# Side-chain swaps in an antibody against dihydroorotate dehydrogenase

The target is dihydroorotate dehydrogenase from Robiginitomaculum sp.

Target sequence: MDDVIYRLMDQQSWLEAKRTGMFSGSADDKRDGFIHFSTAATVRETARRYYADIPDLMLISVAVKDIEGHLKWEPSRGGVLFPHLYAPLSVSSIQTEQLLDRLENGHNFGPQIP

Starting antibody Fv, numbered sequentially along each chain: VH: EVKLEESGGGLVQPGGSMKLSCAASGFNFLSNLVDWVRQSPEKGLEWVAEILLFAGKPAIHYAESVKGRFTVSRDDSKSSVYLQMNSLRAEDTGIYYCSGWPKFYWGQGTLVTVSA VL: QVVLTQSPGIMSASPGEKVTITCSASSSVRHMYWFQQKPGTSPKLWIYSTSNLASGVPARFRGSGSGTSYSLTISRMEAEDAATYYCQQIGLSSSTFGGGTKLEIK

Folding the sequences together gives this model.
Amino acid sequence: MDDVIYRLMDQQSWLEAKRTGMFSGSADDKRDGFIHFSTAATVRETARRYYADIPDLMLISVAVKDIEGHLKWEPSRGGVLFPHLYAPLSVSSIQTEQLLDRLENGHNFGPQIP
Amino acid sequence: EVKLEESGGGLVQPGGSMKLSCAASGFNFLSNLVDWVRQSPEKGLEWVAEILLFAGKPAIHYAESVKGRFTVSRDDSKSSVYLQMNSLRAEDTGIYYCSGWPKFYWGQGTLVTVSA
Amino acid sequence: QVVLTQSPGIMSASPGEKVTITCSASSSVRHMYWFQQKPGTSPKLWIYSTSNLASGVPARFRGSGSGTSYSLTISRMEAEDAATYYCQQIGLSSSTFGGGTKLEIK
């Protein structure tokens, strides 16, 4: 059972969200009609697949209980359930934020993800 | 409700120093970002400096026109941000605002006059 | 540094006229922010992230643009819209404002 879920985005997008108080989603999120999140089990692969060339990558965490009223768990790649948020994300709901170091072979996720 | 109140402005001679304060009230305000913006009749609005918490660490940036002369600091126990201004010049004259995040909250401004 | 050039510097409009204020950037920016200021008051956020109206802004206002070319449009001028409008771009480590456009009612 996941208590915390994760969102990756470039540093500029996160800074813009902090200035307005709300993250309304990337172009892909808007196309799909929800904000994509990852779990602790999937977030590193998500970074590798879709964010490998982003040098200043933000890792944002949210407690599931704080947004669960608009959260759906739906099949995505490999048939695995992924958390999808059907509302804008309030910046005040964020648990943590971290800038990931870019290493030769990917991003460094540090100790916050088991 | 977020409120920002600037203070510390006044008359100062060229070459002098002055410290401005931006006091914030409101739940969770100082977790993030404050800008200093000044306004004069000649230049209109001019961004001066910012202090933000980024990934748990402070990051501070200055406009080129004030770099080396102005220093931003914060005191979280007082919910306040400060602008220390040294080596003041006539072109630093203006109304100084602090503007906070989110939603671009603005204070009422404090007047700084640099004149012989 | 990104220079923002607002045009025109001053303009007048009659009630009901369409107003367009432009903001040109010296290099591409991600978004434009607009502020309204009346004499003796602080600037107010008017339009954020290019096209989103801030809370309380009348629906007759519209923001648009991309890259180096941005605009604020009022579909039908009202007397209360007379003010100075500033554009702002916000980067990771610096920010700049345009020189302002003073909008007067005829």
């Amino acid at each position: 059972m996941d208590d915390v879920i994760y969102r990756l985005m470039d540093q500029q997008s996160w800074l813009e969200a902090k200035r307005t108080g709300m993250f309304s989603g990337s172009a892909d999120d808007k196309r799909d009609g929800f904000i994509h999140f990852s779990t602790a089990a999937t977030v590193r692969e998500t970074a590798r697949r879709y964010y490998a060339d982003i040098p200043d990558l933000m890792l944002i965490s949210v407690a599931v209980k704080d947004i669960e009223g608009h959260l759906k768990w739906e099949p995505s790649r490999g048939g695995v359930l992924f958390p999808h948020l059907y509302a804008p994300l309030s910046v005040s709901s964020i648990q943590t934020e971290q800038l990931l170091d870019r290493l030769e072979n990917g991003h460094n996720f540090g100790p916050q993800i088991p | 409700e977020v409120k920002l109140e600037e203070s510390g402005g006044g008359l100062v001679q060229p070459g002098g120093s002055m410290k401005l304060s931006c006091a914030a009230s409101g739940f969770n305000f100082l977790s993030n970002l404050v800008d200093w913006v000044r306004q004069s009749p000649e230049k209109g609005l001019e961004w001066v400096a910012e202090i933000l918490l980024f990934a748990g660490k402070p990051a501070i940036h200055y406009a080129e026109s004030v770099k080396g002369r102005f220093t931003v600091s914060r005191d979280d126990s007082k919910s306040s941000v400060y602008l220390q201004m040294n080596s003041l010049r006539a072109e630093d004259t203006g109304i100084y605002y602090c503007s906070g995040w989110p939603k671009f909250y603005w204070g009422q401004g404090t007047l700084v006059t640099v004149s012989a | 540094q990104v220079v923002l050039t607002q045009s025109p510097g001053i303009m007048s409009a009659s009630p009901g006229e369409k107003v367009t204020i432009t903001c040109s950037a010296s290099s591409s920016v991600r978004h434009m922010y607009w502020f309204q200021q009346k004499p003796g008051t602080s600037p107010k956020l008017w339009i954020y992230s290019t096209s989103n109206l801030a809370s309380g802004v009348p629906a007759r206002f519209r923001g648009s643009g991309s890259g180096t070319s941005y605009s604020l449009t009022i579909s039908r001028m009202e007397a209360e819209d007379a003010a100075t409008y500033y554009c702002q771009q916000i980067g990771l480590s610096s920010s700049t404002f345009g020189g302002g456009t003073k909008l007067e009612i005829k």

Every structure here is a prediction, and every verdict on binding is computed from those structures rather than measured.

Design 1. What happens on swapping light Gly91 to Ile in CDR-L3? Result: a predicted loss against the starting antibody, which serves as the reference. The swap puts a branched side chain on a flexible backbone position, but neither antibody is placed on the target with confidence, so contacts cannot explain the difference.

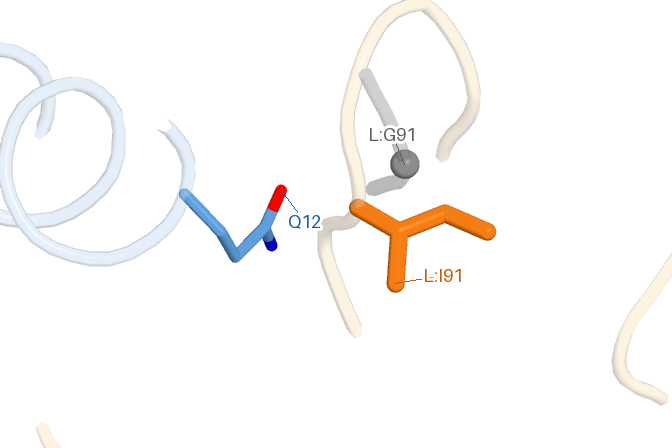
Light Gly91 to Ile near target Gln12, with the old side chain gray, the new one orange and target residues blue. These views use one predicted model apiece and draw its polar contacts as dashes; the text goes by what most predictions agree on, which may be fewer bonds.

Design 2. How does heavy Phe104 to Ile fare in CDR-H3? Result: it scores below the reference. The position stays hydrophobic while giving up a flat ring. With no reliable binding mode for either version, the cause remains open.

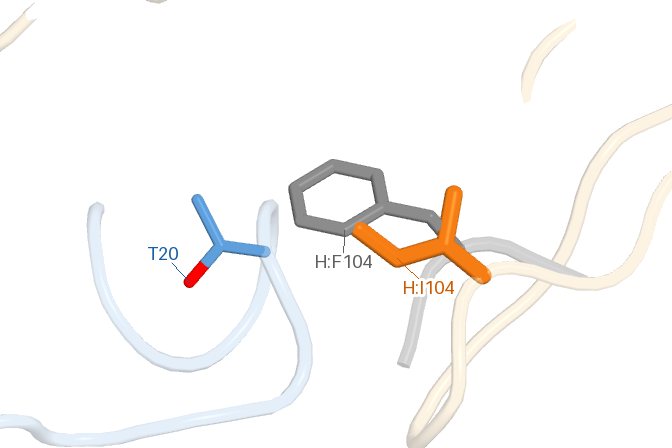
Heavy Phe104 to Ile, with target Thr20.

Design 3. What about heavy Pro102 to Glu, in the same loop? Result: the calculation disfavors it. Glutamate adds a charge and removes proline's restraint on the backbone. Either could matter, but the complex is too uncertain to tell.

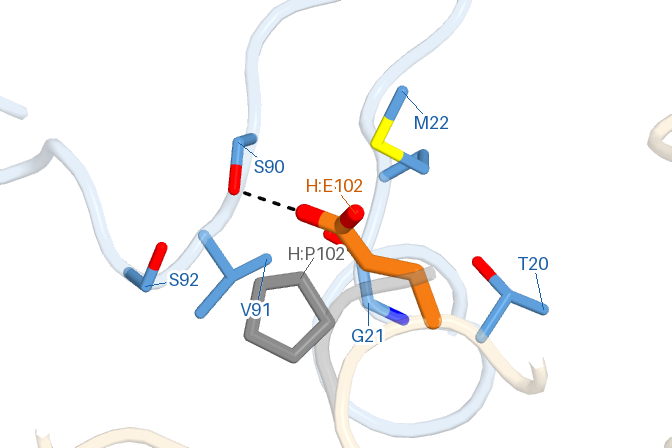
Heavy Pro102 to Glu, with target residues including Thr20, Gly21 and Met22.

Design 4. How does CDR-H2 respond to swapping heavy Phe54 to Pro? Result: the swap is predicted to be deleterious. Proline removes much of the hydrophobic surface and restricts the loop, though there are no trustworthy contacts to compare.

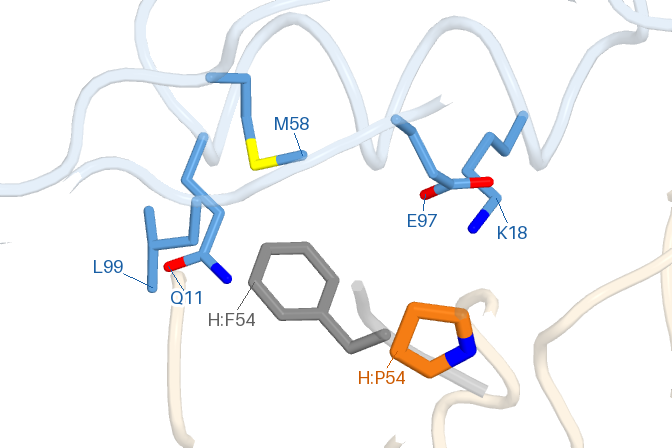
Heavy Phe54 to Pro, with target residues including Gln11, Met58 and Leu99.

Design 5. What does heavy Lys103 to Pro do in CDR-H3? Result: it is expected to reduce affinity. The loop loses a positive charge and a backbone NH, and now has consecutive prolines. Its placement on the target is still unresolved.

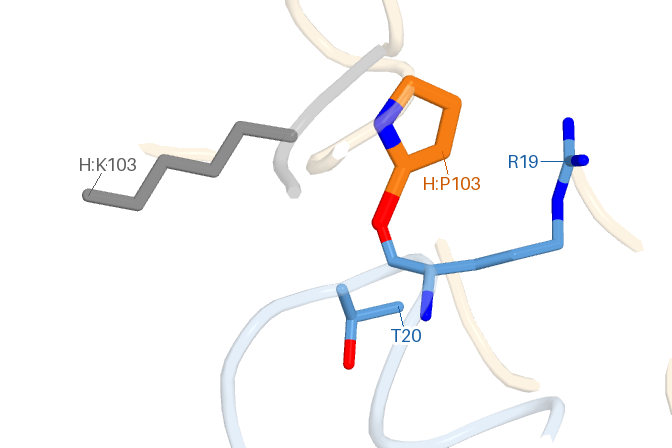
Heavy Lys103 to Pro, with target Arg19 and Thr20.

Design 6. And swapping heavy Phe54 to His? Result: this design scores below the reference. Histidine is a smaller, more polar ring. Together with the proline result, this may point to a need for hydrophobic bulk, although neither model settles into a dependable complex.

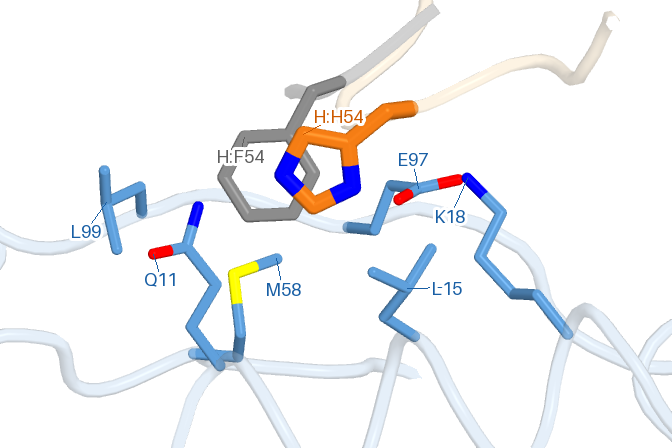
Heavy Phe54 to His, with target residues including Gln11, Leu15, Met58 and Leu99.

Design 7. What comes of swapping neighboring heavy Ala55 to Tyr? Result: a predicted loss. A methyl group becomes a large aromatic side chain, but the docking is too uncertain to show whether crowding is responsible. The starting antibody remains the reference.

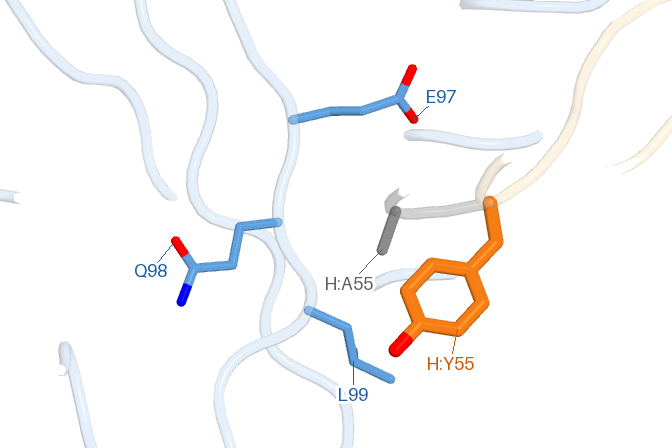
Heavy Ala55 to Tyr, with target Glu97, Gln98 and Leu99.

Design 8. How does light Ile90 to Phe fare in CDR-L3? Result: a predicted gain, and this design becomes the reference. Where the isoleucine version had no clear placement, the antibody now docks with confidence. Light Phe90 rests against target Arg19, and its backbone hydrogen-bonds to target Gln12. An aromatic face suits arginine's long chain and flat, charged tip, so the ring plausibly helps anchor the complex.

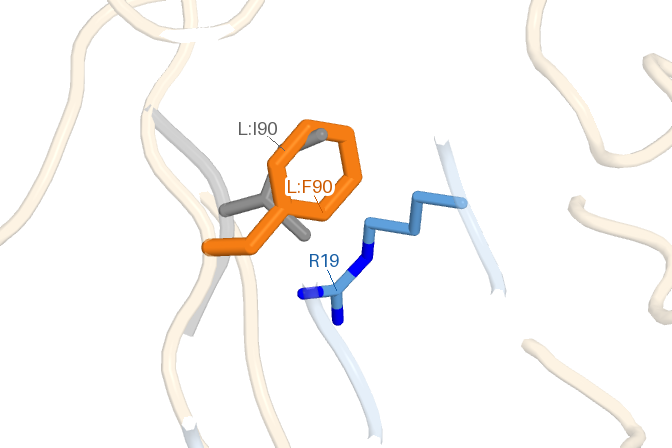
Light Ile90 to Phe, with target Arg19.

Design 9. What is the effect of light Tyr33 to Gln in CDR-L1? Result: the swap is disfavored by the calculation. The tyrosine makes no consistent contact with the target, yet with glutamine the docking becomes uncertain again. Direct contacts do not account for this; perhaps the ring supports the surrounding loops. The tyrosine stays.

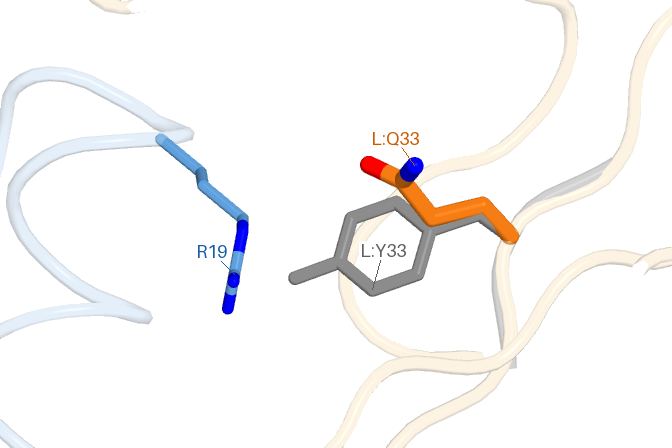
Light Tyr33 to Gln, with target Arg19.

Design 10. What happens on swapping heavy Trp101 to Tyr in CDR-H3? Result: it is expected to enhance affinity greatly. Both rings lie against target Arg19, but with tyrosine in place, heavy Phe104 reaches that arginine too. The smaller ring may leave room for a better aromatic enclosure. The new reference carries heavy Tyr101 along with light Phe90.

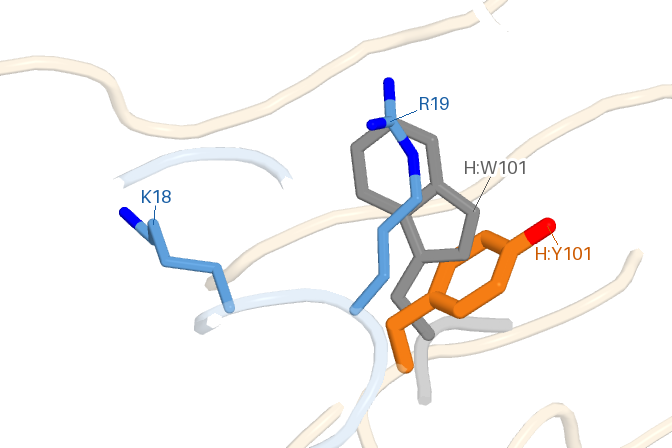
Heavy Trp101 to Tyr, with target Lys18 and Arg19.

Design 11. What follows from swapping light Phe90 to Val? Result: a large predicted loss. Valine still touches target Arg19, and heavy Leu33 now does as well. However, heavy Phe104 loses its contact with that arginine, and heavy Phe54 loses target Leu15 and Leu99. Since valine and the original isoleucine both trail phenylalanine, the ring seems to position the wider interface in a way these branched side chains cannot.

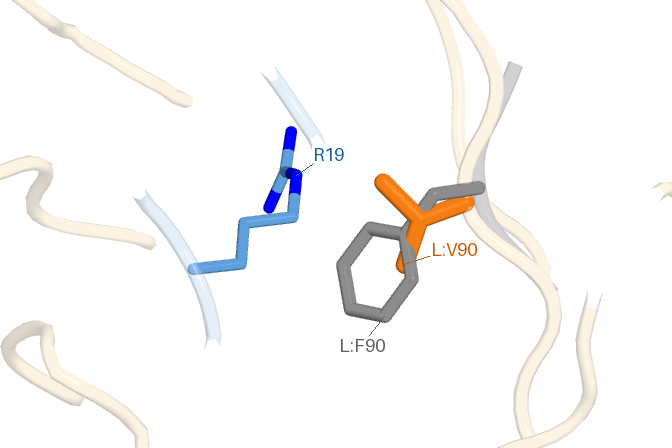
Light Phe90 to Val, with target Arg19.

Design 12. How does heavy Ala55 to Ile compare with the reference? Result: it is predicted to be deleterious. Alanine sits against target Gln98, whereas isoleucine gives up that contact and forms a backbone hydrogen bond to target Glu97. The bond evidently does not compensate. With tyrosine also disfavored earlier, a small side chain may fit best beside this target strand.

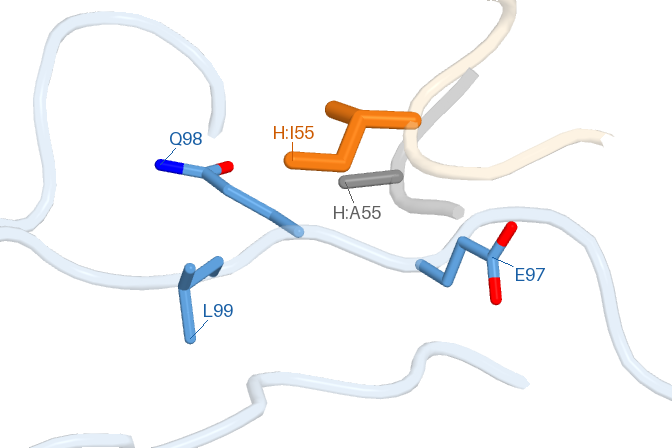
Heavy Ala55 to Ile, with target Glu97, Gln98 and Leu99.

Design 13. What does swapping heavy Phe104 to Gln do? Result: the design scores far below the reference. Phenylalanine leans on target Arg19, while glutamine finds no lasting partner on the target. Heavy Pro102 picks up target Thr20, but light Arg30 no longer nestles against target Glu16. Isoleucine also fell short here in the starting antibody, suggesting that the aromatic ring matters beyond hydrophobicity alone.

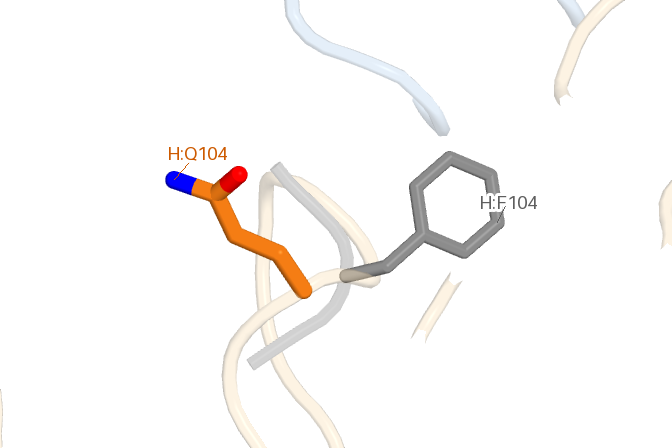
Heavy Phe104 to Gln, with no target residue near enough to draw.

Design 14. What about heavy Lys103 to Arg? Result: it is expected to reduce affinity, so lysine stays. Both residues are positively charged, and both make a hydrogen bond from their backbone to the backbone of target Arg19. The contacts leave this difference unexplained.

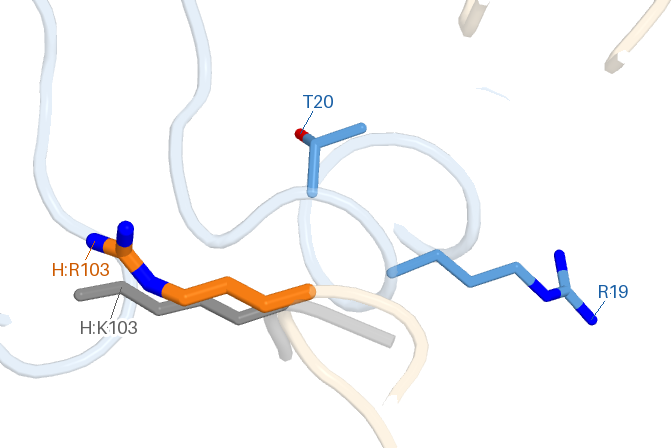
Heavy Lys103 to Arg, with target Arg19 and Thr20.

Design 15. How does heavy Phe54 to Leu fare? Result: the calculation favors it, and it becomes the reference. Phenylalanine touches target Gln11, Leu15, Met58 and Leu99, while leucine keeps only Gln11 and Met58, so the contacts alone do not explain the predicted gain. Leucine may fit this largely nonpolar patch more comfortably, while retaining hydrophobic bulk that proline and histidine offer less of. Those earlier swaps were made in the starting antibody, so the comparison is tentative.

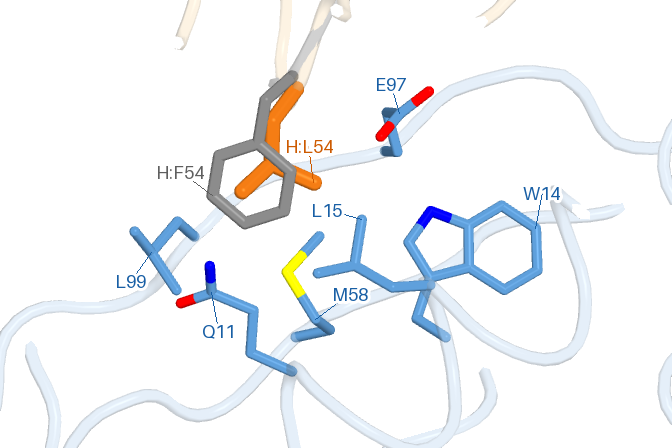
Heavy Phe54 to Leu, with target residues including Gln11, Leu15, Met58 and Leu99.

The best design overall combines light Ile90 to Phe, heavy Trp101 to Tyr and heavy Phe54 to Leu. It scores far above the starting antibody, and its interface is predicted with confidence.

Final sequence: VH: EVKLEESGGGLVQPGGSMKLSCAASGFNFLSNLVDWVRQSPEKGLEWVAEILLLAGKPAIHYAESVKGRFTVSRDDSKSSVYLQMNSLRAEDTGIYYCSGYPKFYWGQGTLVTVSA VL: QVVLTQSPGIMSASPGEKVTITCSASSSVRHMYWFQQKPGTSPKLWIYSTSNLASGVPARFRGSGSGTSYSLTISRMEAEDAATYYCQQFGLSSSTFGGGTKLEIK

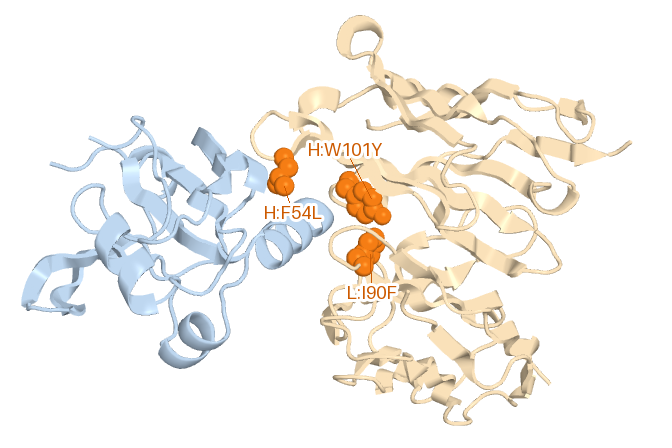
The whole final complex, with the target pale blue, the antibody pale orange and side chains that differ from the start as orange spheres.

What does this target want from a binder? Above all, the predictions favor aromatic rings around target Arg19: light Phe90, heavy Tyr101 and heavy Phe104. Heavy Glu50 adds a salt bridge to that arginine, and heavy Lys103 bonds to its backbone. Next to it, light Tyr48 meets target Thr20 and heavy Pro102 meets target Gly21.

On CDR-H2, the predictions favor a medium-sized hydrophobic side chain at heavy 54, against target Gln11 and Met58. They also favor a small one at heavy 55, where alanine in the final model both touches target Gln98 and makes a backbone hydrogen bond to target Glu97.

Other contacts appear in the model but were never probed by swaps. The backbone of heavy Leu53 hydrogen-bonds to target Lys18, and light Leu92 lies against target Gln11 and Gln12. Light Arg30 forms a salt bridge with target Glu16 and a hydrogen bond with target Ser13.

The calculations argue against giving up the rings at light 90 and heavy 104, keeping the bulkier tryptophan at heavy 101, or enlarging heavy 55. They also prefer lysine to arginine or proline at heavy 103, and tyrosine to glutamine at light 33. On weaker evidence from uncertain complexes, they disfavor isoleucine at light 91, glutamate at heavy 102, and proline or histidine at heavy 54.